# Editing a nanobody against an HxlR-type helix-turn-helix protein

The surface this nanobody covered was mostly helical, with hydrophobic side chains set among charged and polar ones. It belonged to an HTH hxlR-type domain-containing protein from Bacteroidota.

Target sequence: MYTRKIQEDPDCGIYLAMKVLGGKWKCCILDAISRGISRPSEIARYITEASTRVIEMQLAELLFYGMVEKCAEDVYPKRTEYKLTILGETLLPILSKIDQWGMEHAEVIKDRMSELQEDE

Starting nanobody: QVQLVESGGGLVQAGGSLRLSCAVSGRTDILLLMGWFRQAPGKEREFVAGINLDGGKTYVADSAKGRFTISRDNAKNSVYLQMDSLKPEDTALYYCAATRGFLFPGMRRPSDYRYWGQGTQVTVSS

Co-folded model of the target and the binder:
């Protein structure tokens, strides 16, 4: 079985946004960084369900797309910290609205999720 | 760059009411969540109420549900906590807190908030 590649349209804004935000923990990582939690191990502990290695992998993707940037520390022991870029900061109100929509409709969505589990 | 100043605390009889205010200054355009916490002597800070500034949805701790209401005034950059039917166990130092965070489950812990006020004392006599 091979993964099918959907025809890409670089002028499709939602497709572009999903390329940046796709990933299990990216929204949670952006949330943690926005609160001042900036080191990968601290982010993983704050989320509680993700390993530091997974967080580092998703931080690398966010870094690649320019949503976060590294902050150098010259104090021993040296640890990598991340902060939001100006571009990354523009995502925060957008993600807040997506979260609010999900919470507003949570009962309906959760009921449908339960149906998938019962269709064995 | 964000400053929070609480006011409105004081001494009140059980069954009475108080309204706490939190004046917000500085870079207020970056804030998405605000909340009220309280700390009784010898206890840890606990969540009282919170508000999402993008849409105005509010959240109240079970211990305060039906008695406390959080609201905001965007024109004055202020958040309020209306406290009705006060009990002696509500006696505490009340803190206003704020953060840029946006996910719902992350508003009930002190670690969810970056900015804090100095606190205002509420004392409820029996």

Numbering is sequential along each chain, with no antibody scheme. All structures and binding changes were computed, not measured.

At the start, the binder's CDR3 laid Phe102 and Leu103 around target Asp31 and reached target Arg35 and Tyr46. CDR1 touched target Leu92, and CDR2 met target Lys97. Each variant was built on the running best and compared with it.

## L103E and F104R

Predicted affinity fell with L103E and F104R. Binder Leu103 had rested against target Cys28, Asp31 and Asp99, while binder Phe104 had touched target Met103. The variant could not be placed reliably. Glutamate may have been repelled by the aspartates, though neither edit was tested alone.

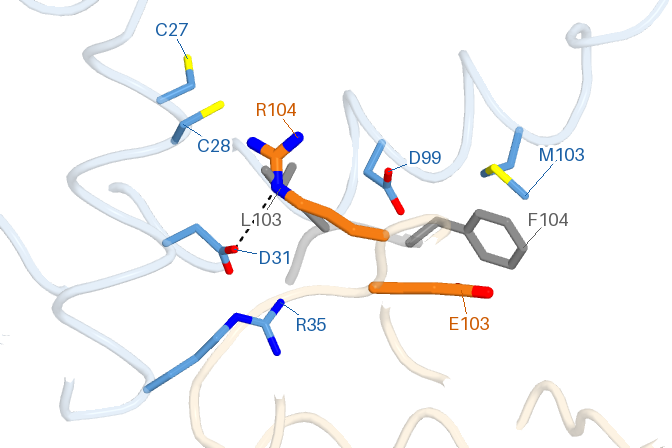
L103E and F104R near target Asp31, Asp99 and Met103, with old side chains gray, new ones orange and target residues blue. Throughout, dashed lines are the polar contacts of just the one model drawn; some don't hold up in repeat predictions, and the text doesn't count them.

## G106R

G106R was expected to enhance affinity and became the running best. Binder Gly106 in CDR3 had offered only a backbone hydrogen bond to target Arg35. Arginine kept it, lay against target Tyr46 and hydrogen-bonded to that residue's backbone. Its length and polar tip probably let it use surface that glycine could not reach.

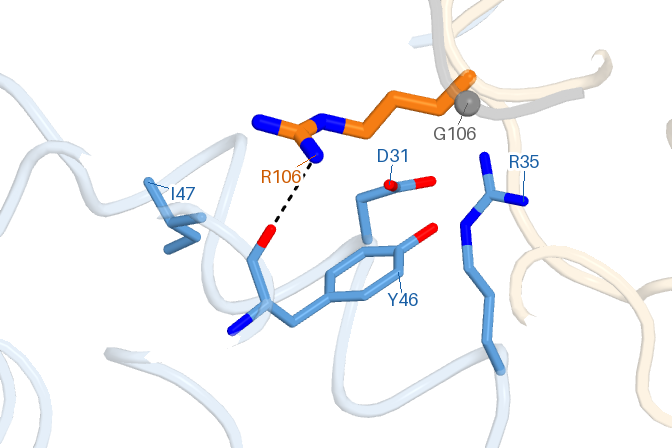
G106R beside target Arg35, Tyr46 and Ile47.

## R109Y

R109Y scored far below the running best. Binder Arg109 in CDR3 had only grazed target Tyr46, yet tyrosine left the binding mode uncertain. So faint a contact did not explain the loss.

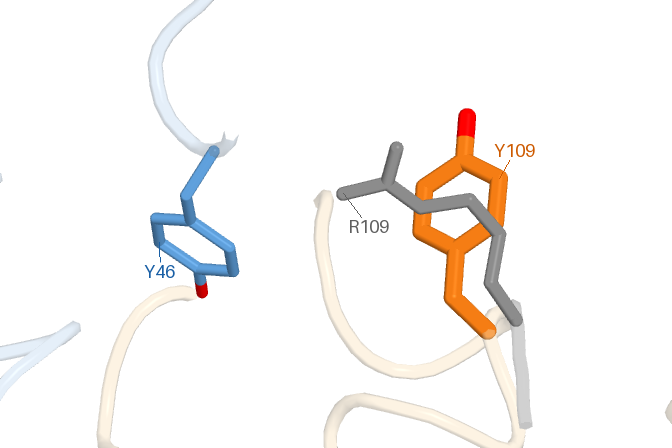
R109Y near target Tyr46.

## G101V and L103Y

Together, G101V and L103Y were computed to be strongly unfavorable. The backbone of binder Gly101 had hydrogen-bonded to target Ser34, and binder Leu103 had fitted against target Cys28, Asp31 and Asp99. No dependable arrangement emerged. Either larger side chain could have crowded this stretch of CDR3.

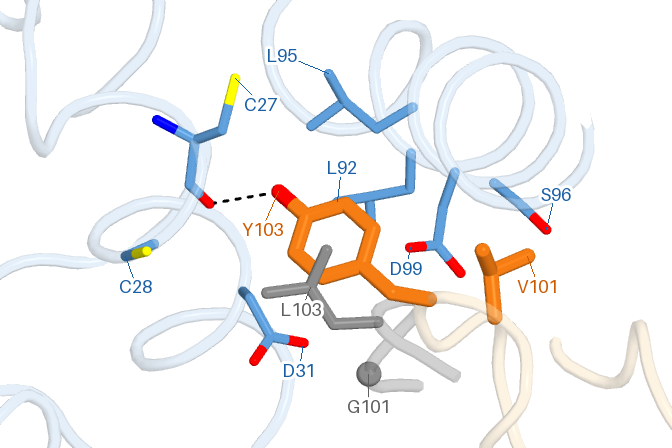
G101V and L103Y near target Cys28, Asp31, Leu92 and Asp99.

## D112E

With D112E, predicted affinity fell sharply. Binder Asp112 in CDR3 had made a hydrogen bond to target Tyr46 and a backbone one to target Arg35. Glutamate preserved the charge but gave no trustworthy complex, suggesting that side-chain length mattered.

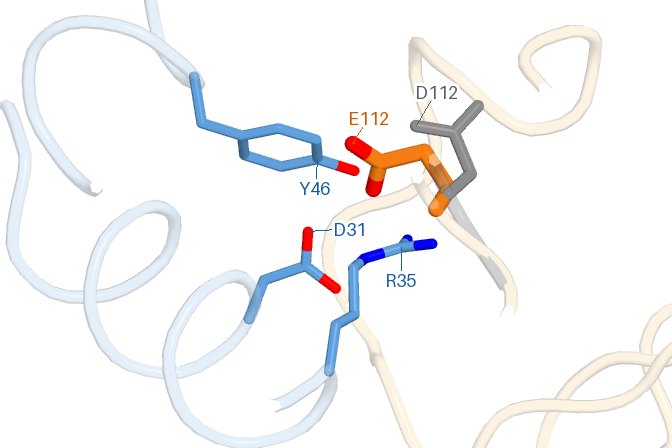
D112E, laid onto the earlier design's pose, near target Arg35 and Tyr46.

## L32G and D54L

L32G with D54L was expected to reduce affinity greatly. Binder Leu32 in CDR1 had covered target Leu92, and binder Asp54 in CDR2 had formed a salt bridge with target Lys97. The variant's placement was unresolved. It lacked both the hydrophobic side chain and the charge, so either loss could have been responsible.

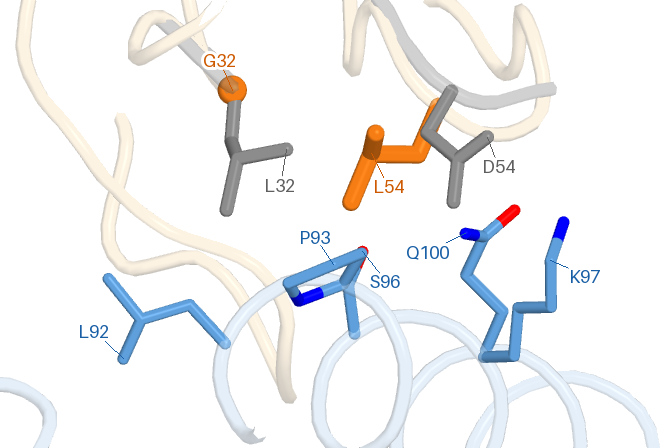
L32G and D54L, laid onto the earlier design's pose, near target Leu92 and Lys97.

## R109V

R109V also scored far below the running best. Binder Arg109's light touch on target Tyr46 gave way to an uncertain complex. Valine is much smaller than tyrosine, so bulk alone was an unlikely cause.

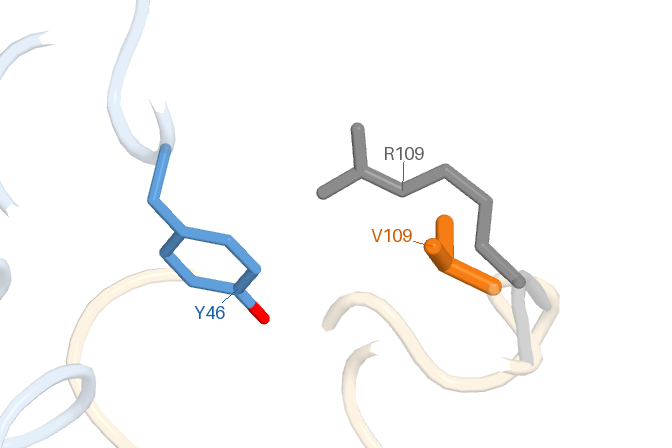
R109V, laid onto the earlier design's pose, near target Tyr46.

## D112Q

Predicted affinity dropped steeply with D112Q. Binder Asp112 had bonded to target Arg35 and Tyr46, whereas glutamine yielded no reliable placement. Glutamine can form hydrogen bonds, but like glutamate it may have been too long.

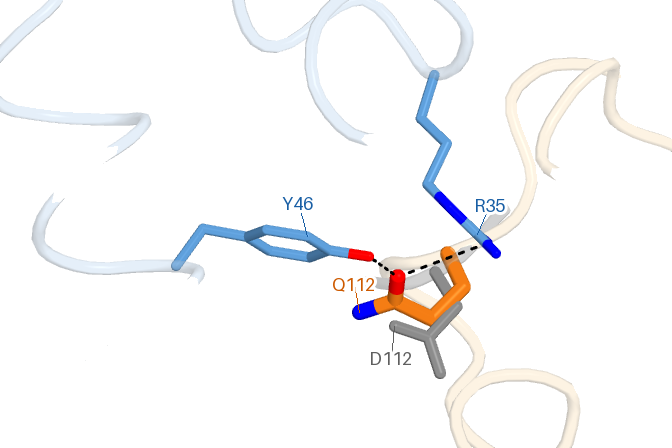
D112Q near target Arg35 and Tyr46.

## R100Q

Predicted affinity rose with R100Q, which joined G106R in the running best. Binder Arg100 in CDR3 had touched target Ser34 and formed a salt bridge with target Glu89. Glutamine retained only the Ser34 contact. The contacts did not explain the gain, but that bridge appeared dispensable.

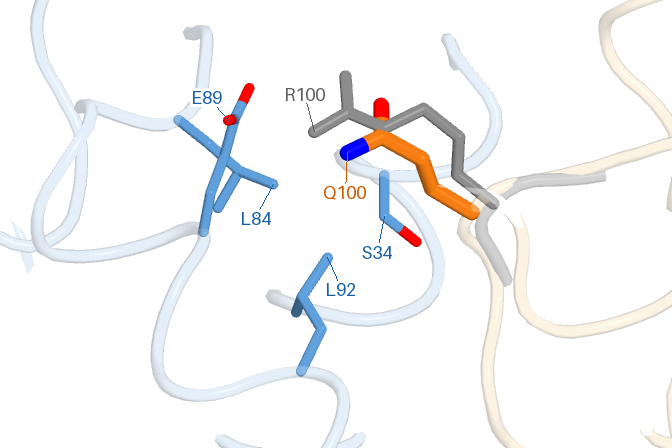
R100Q near target Ser34, Glu89 and Leu92.

## R109F

R109F was computed to be highly unfavorable. Where binder Arg109 had brushed target Tyr46, phenylalanine made no lasting contact with the target. Every replacement tried here removed a positive charge, so arginine may have contributed through electrostatics or by supporting the loop.

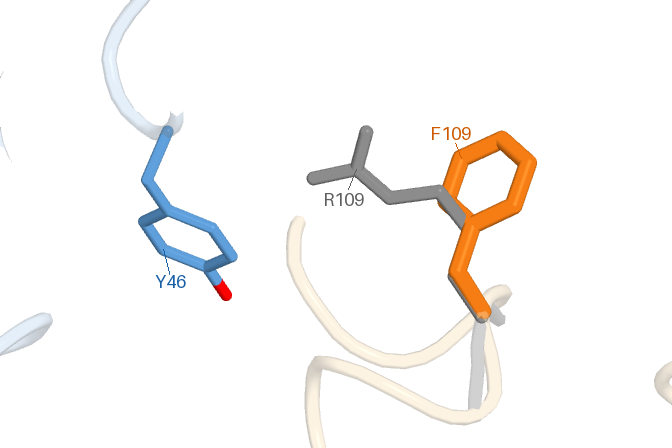
R109F near target Tyr46.

## G55H and L103D

The pairing of G55H and L103D scored far below the running best. In CDR2, binder His55 leaned on target Gln100, which glycine had scarcely reached. Binder Asp103 kept leucine's backbone bonds to target Asp31 and Arg35, but lost its packing and put negative charge near target Asp31 and Asp99. Repulsion was a plausible cause, although the edits were not separated.

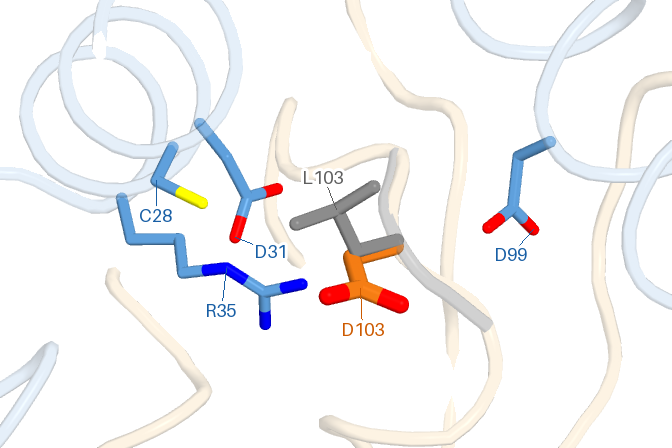
L103D among target Cys28, Asp31, Arg35 and Asp99.

## G101R

G101R was expected to reduce affinity severely. Binder Gly101 had bonded to target Ser34 through its backbone, and arginine left the complex poorly defined. Together with the earlier valine variant, this suggested that the position needed glycine's small size or flexibility.

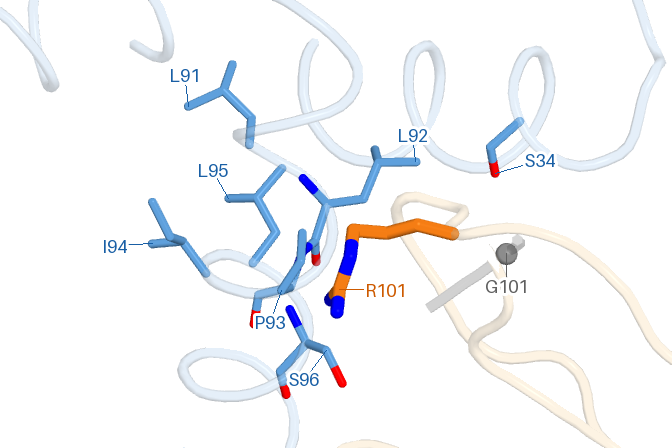
G101R, laid onto the earlier design's pose, near target Ser34, Leu92 and Leu95.

## K57S and P105R

K57S with P105R was computed to be favorable, and both entered the running best. In CDR2, binder Lys57 had made no persistent target contact, while serine just reached target Gln100. In CDR3, binder Pro105 had rested on target Met103, whereas arginine grazed target Glu49. Binder Arg27 also lost a salt bridge to target Glu89. Positive charge near Glu49 may have helped, but these faint contacts explained little, and neither edit could be credited alone.

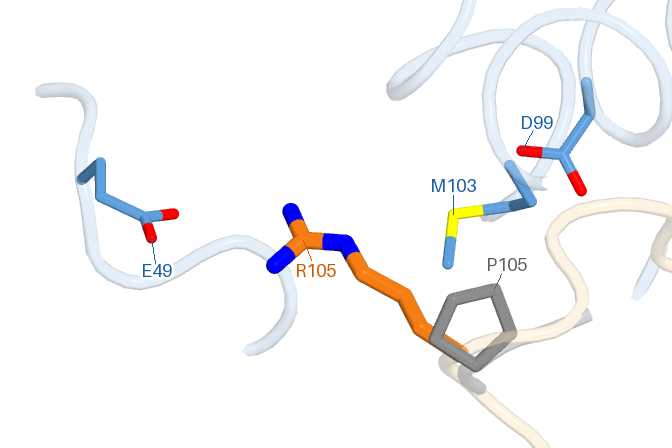
P105R near target Glu49, Asp99 and Met103.

## D112G

D112G lowered predicted affinity. Binder Gly112 kept aspartate's backbone bond to target Arg35 but lost the hydrogen bond to target Tyr46, and binder Arg106 lost its own bond to Arg35. New hydrogen bonds, from binder Asn52 to target Gln100 and from binder Arg109 to the target's Tyr46 backbone, apparently did not compensate.

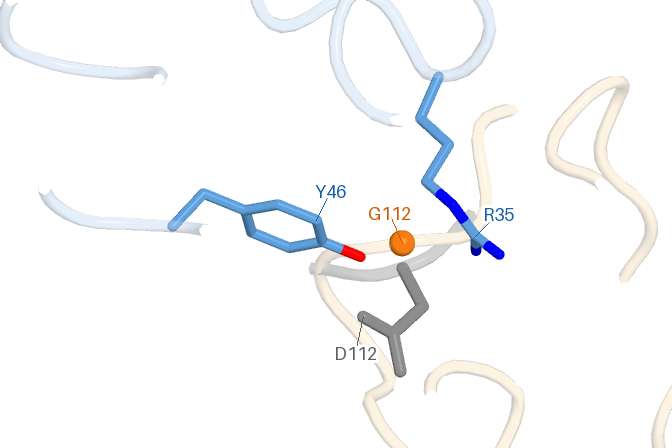
D112G near target Arg35 and Tyr46.

## D112F

D112F scored far below the running best. Phenylalanine could not reproduce binder Asp112's side-chain hydrogen bond to target Tyr46, and no convincing complex formed. Every larger residue here had cost more than glycine, suggesting a tight space suited to a short hydrogen-bond acceptor.

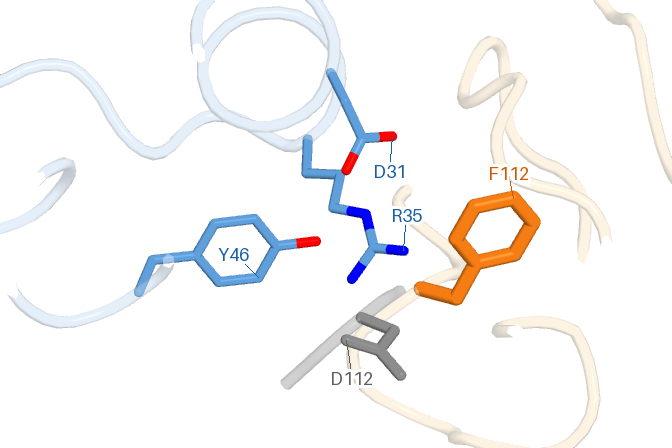
D112F near target Asp31, Arg35 and Tyr46.

## The final design

The best design overall carried K57S, R100Q, P105R and G106R. It scored far above the starting nanobody, and its interface was predicted with confidence.

Final sequence: QVQLVESGGGLVQAGGSLRLSCAVSGRTDILLLMGWFRQAPGKEREFVAGINLDGGSTYVADSAKGRFTISRDNAKNSVYLQMDSLKPEDTALYYCAATQGFLFRRMRRPSDYRYWGQGTQVTVSS

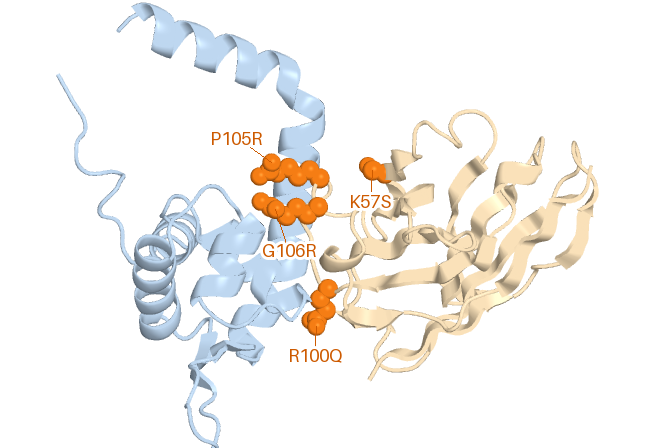
The whole final complex, with the target pale blue, the binder pale orange and side chains that differ from the start as orange spheres.

## What this target wants from a binder

The predictions favored a hydrophobic CDR3 center held by backbone hydrogen bonds. Binder Phe102, never edited, lay against target Leu30, Asp31, Leu92, Leu95 and Ser96, with binder Leu103 against target Cys28, Asp31 and Asp99. Around target Arg35 and Tyr46, they favored a long arginine at binder position 106 and a short aspartate at 112. Binder Gly101 and Arg109 were best left alone, and glutamine was preferred to arginine at 100.

Support was less direct for binder Leu32 against target Leu92, binder Asp54 opposite target Lys97, and binder Ser57 and Arg105, since all were edited only in pairs.

The predictions argued against added bulk at binder positions 101 and 112, hydrophobic or aromatic replacements at 109 and, more tentatively, acidic or bulky side chains at 103, between the target's aspartates.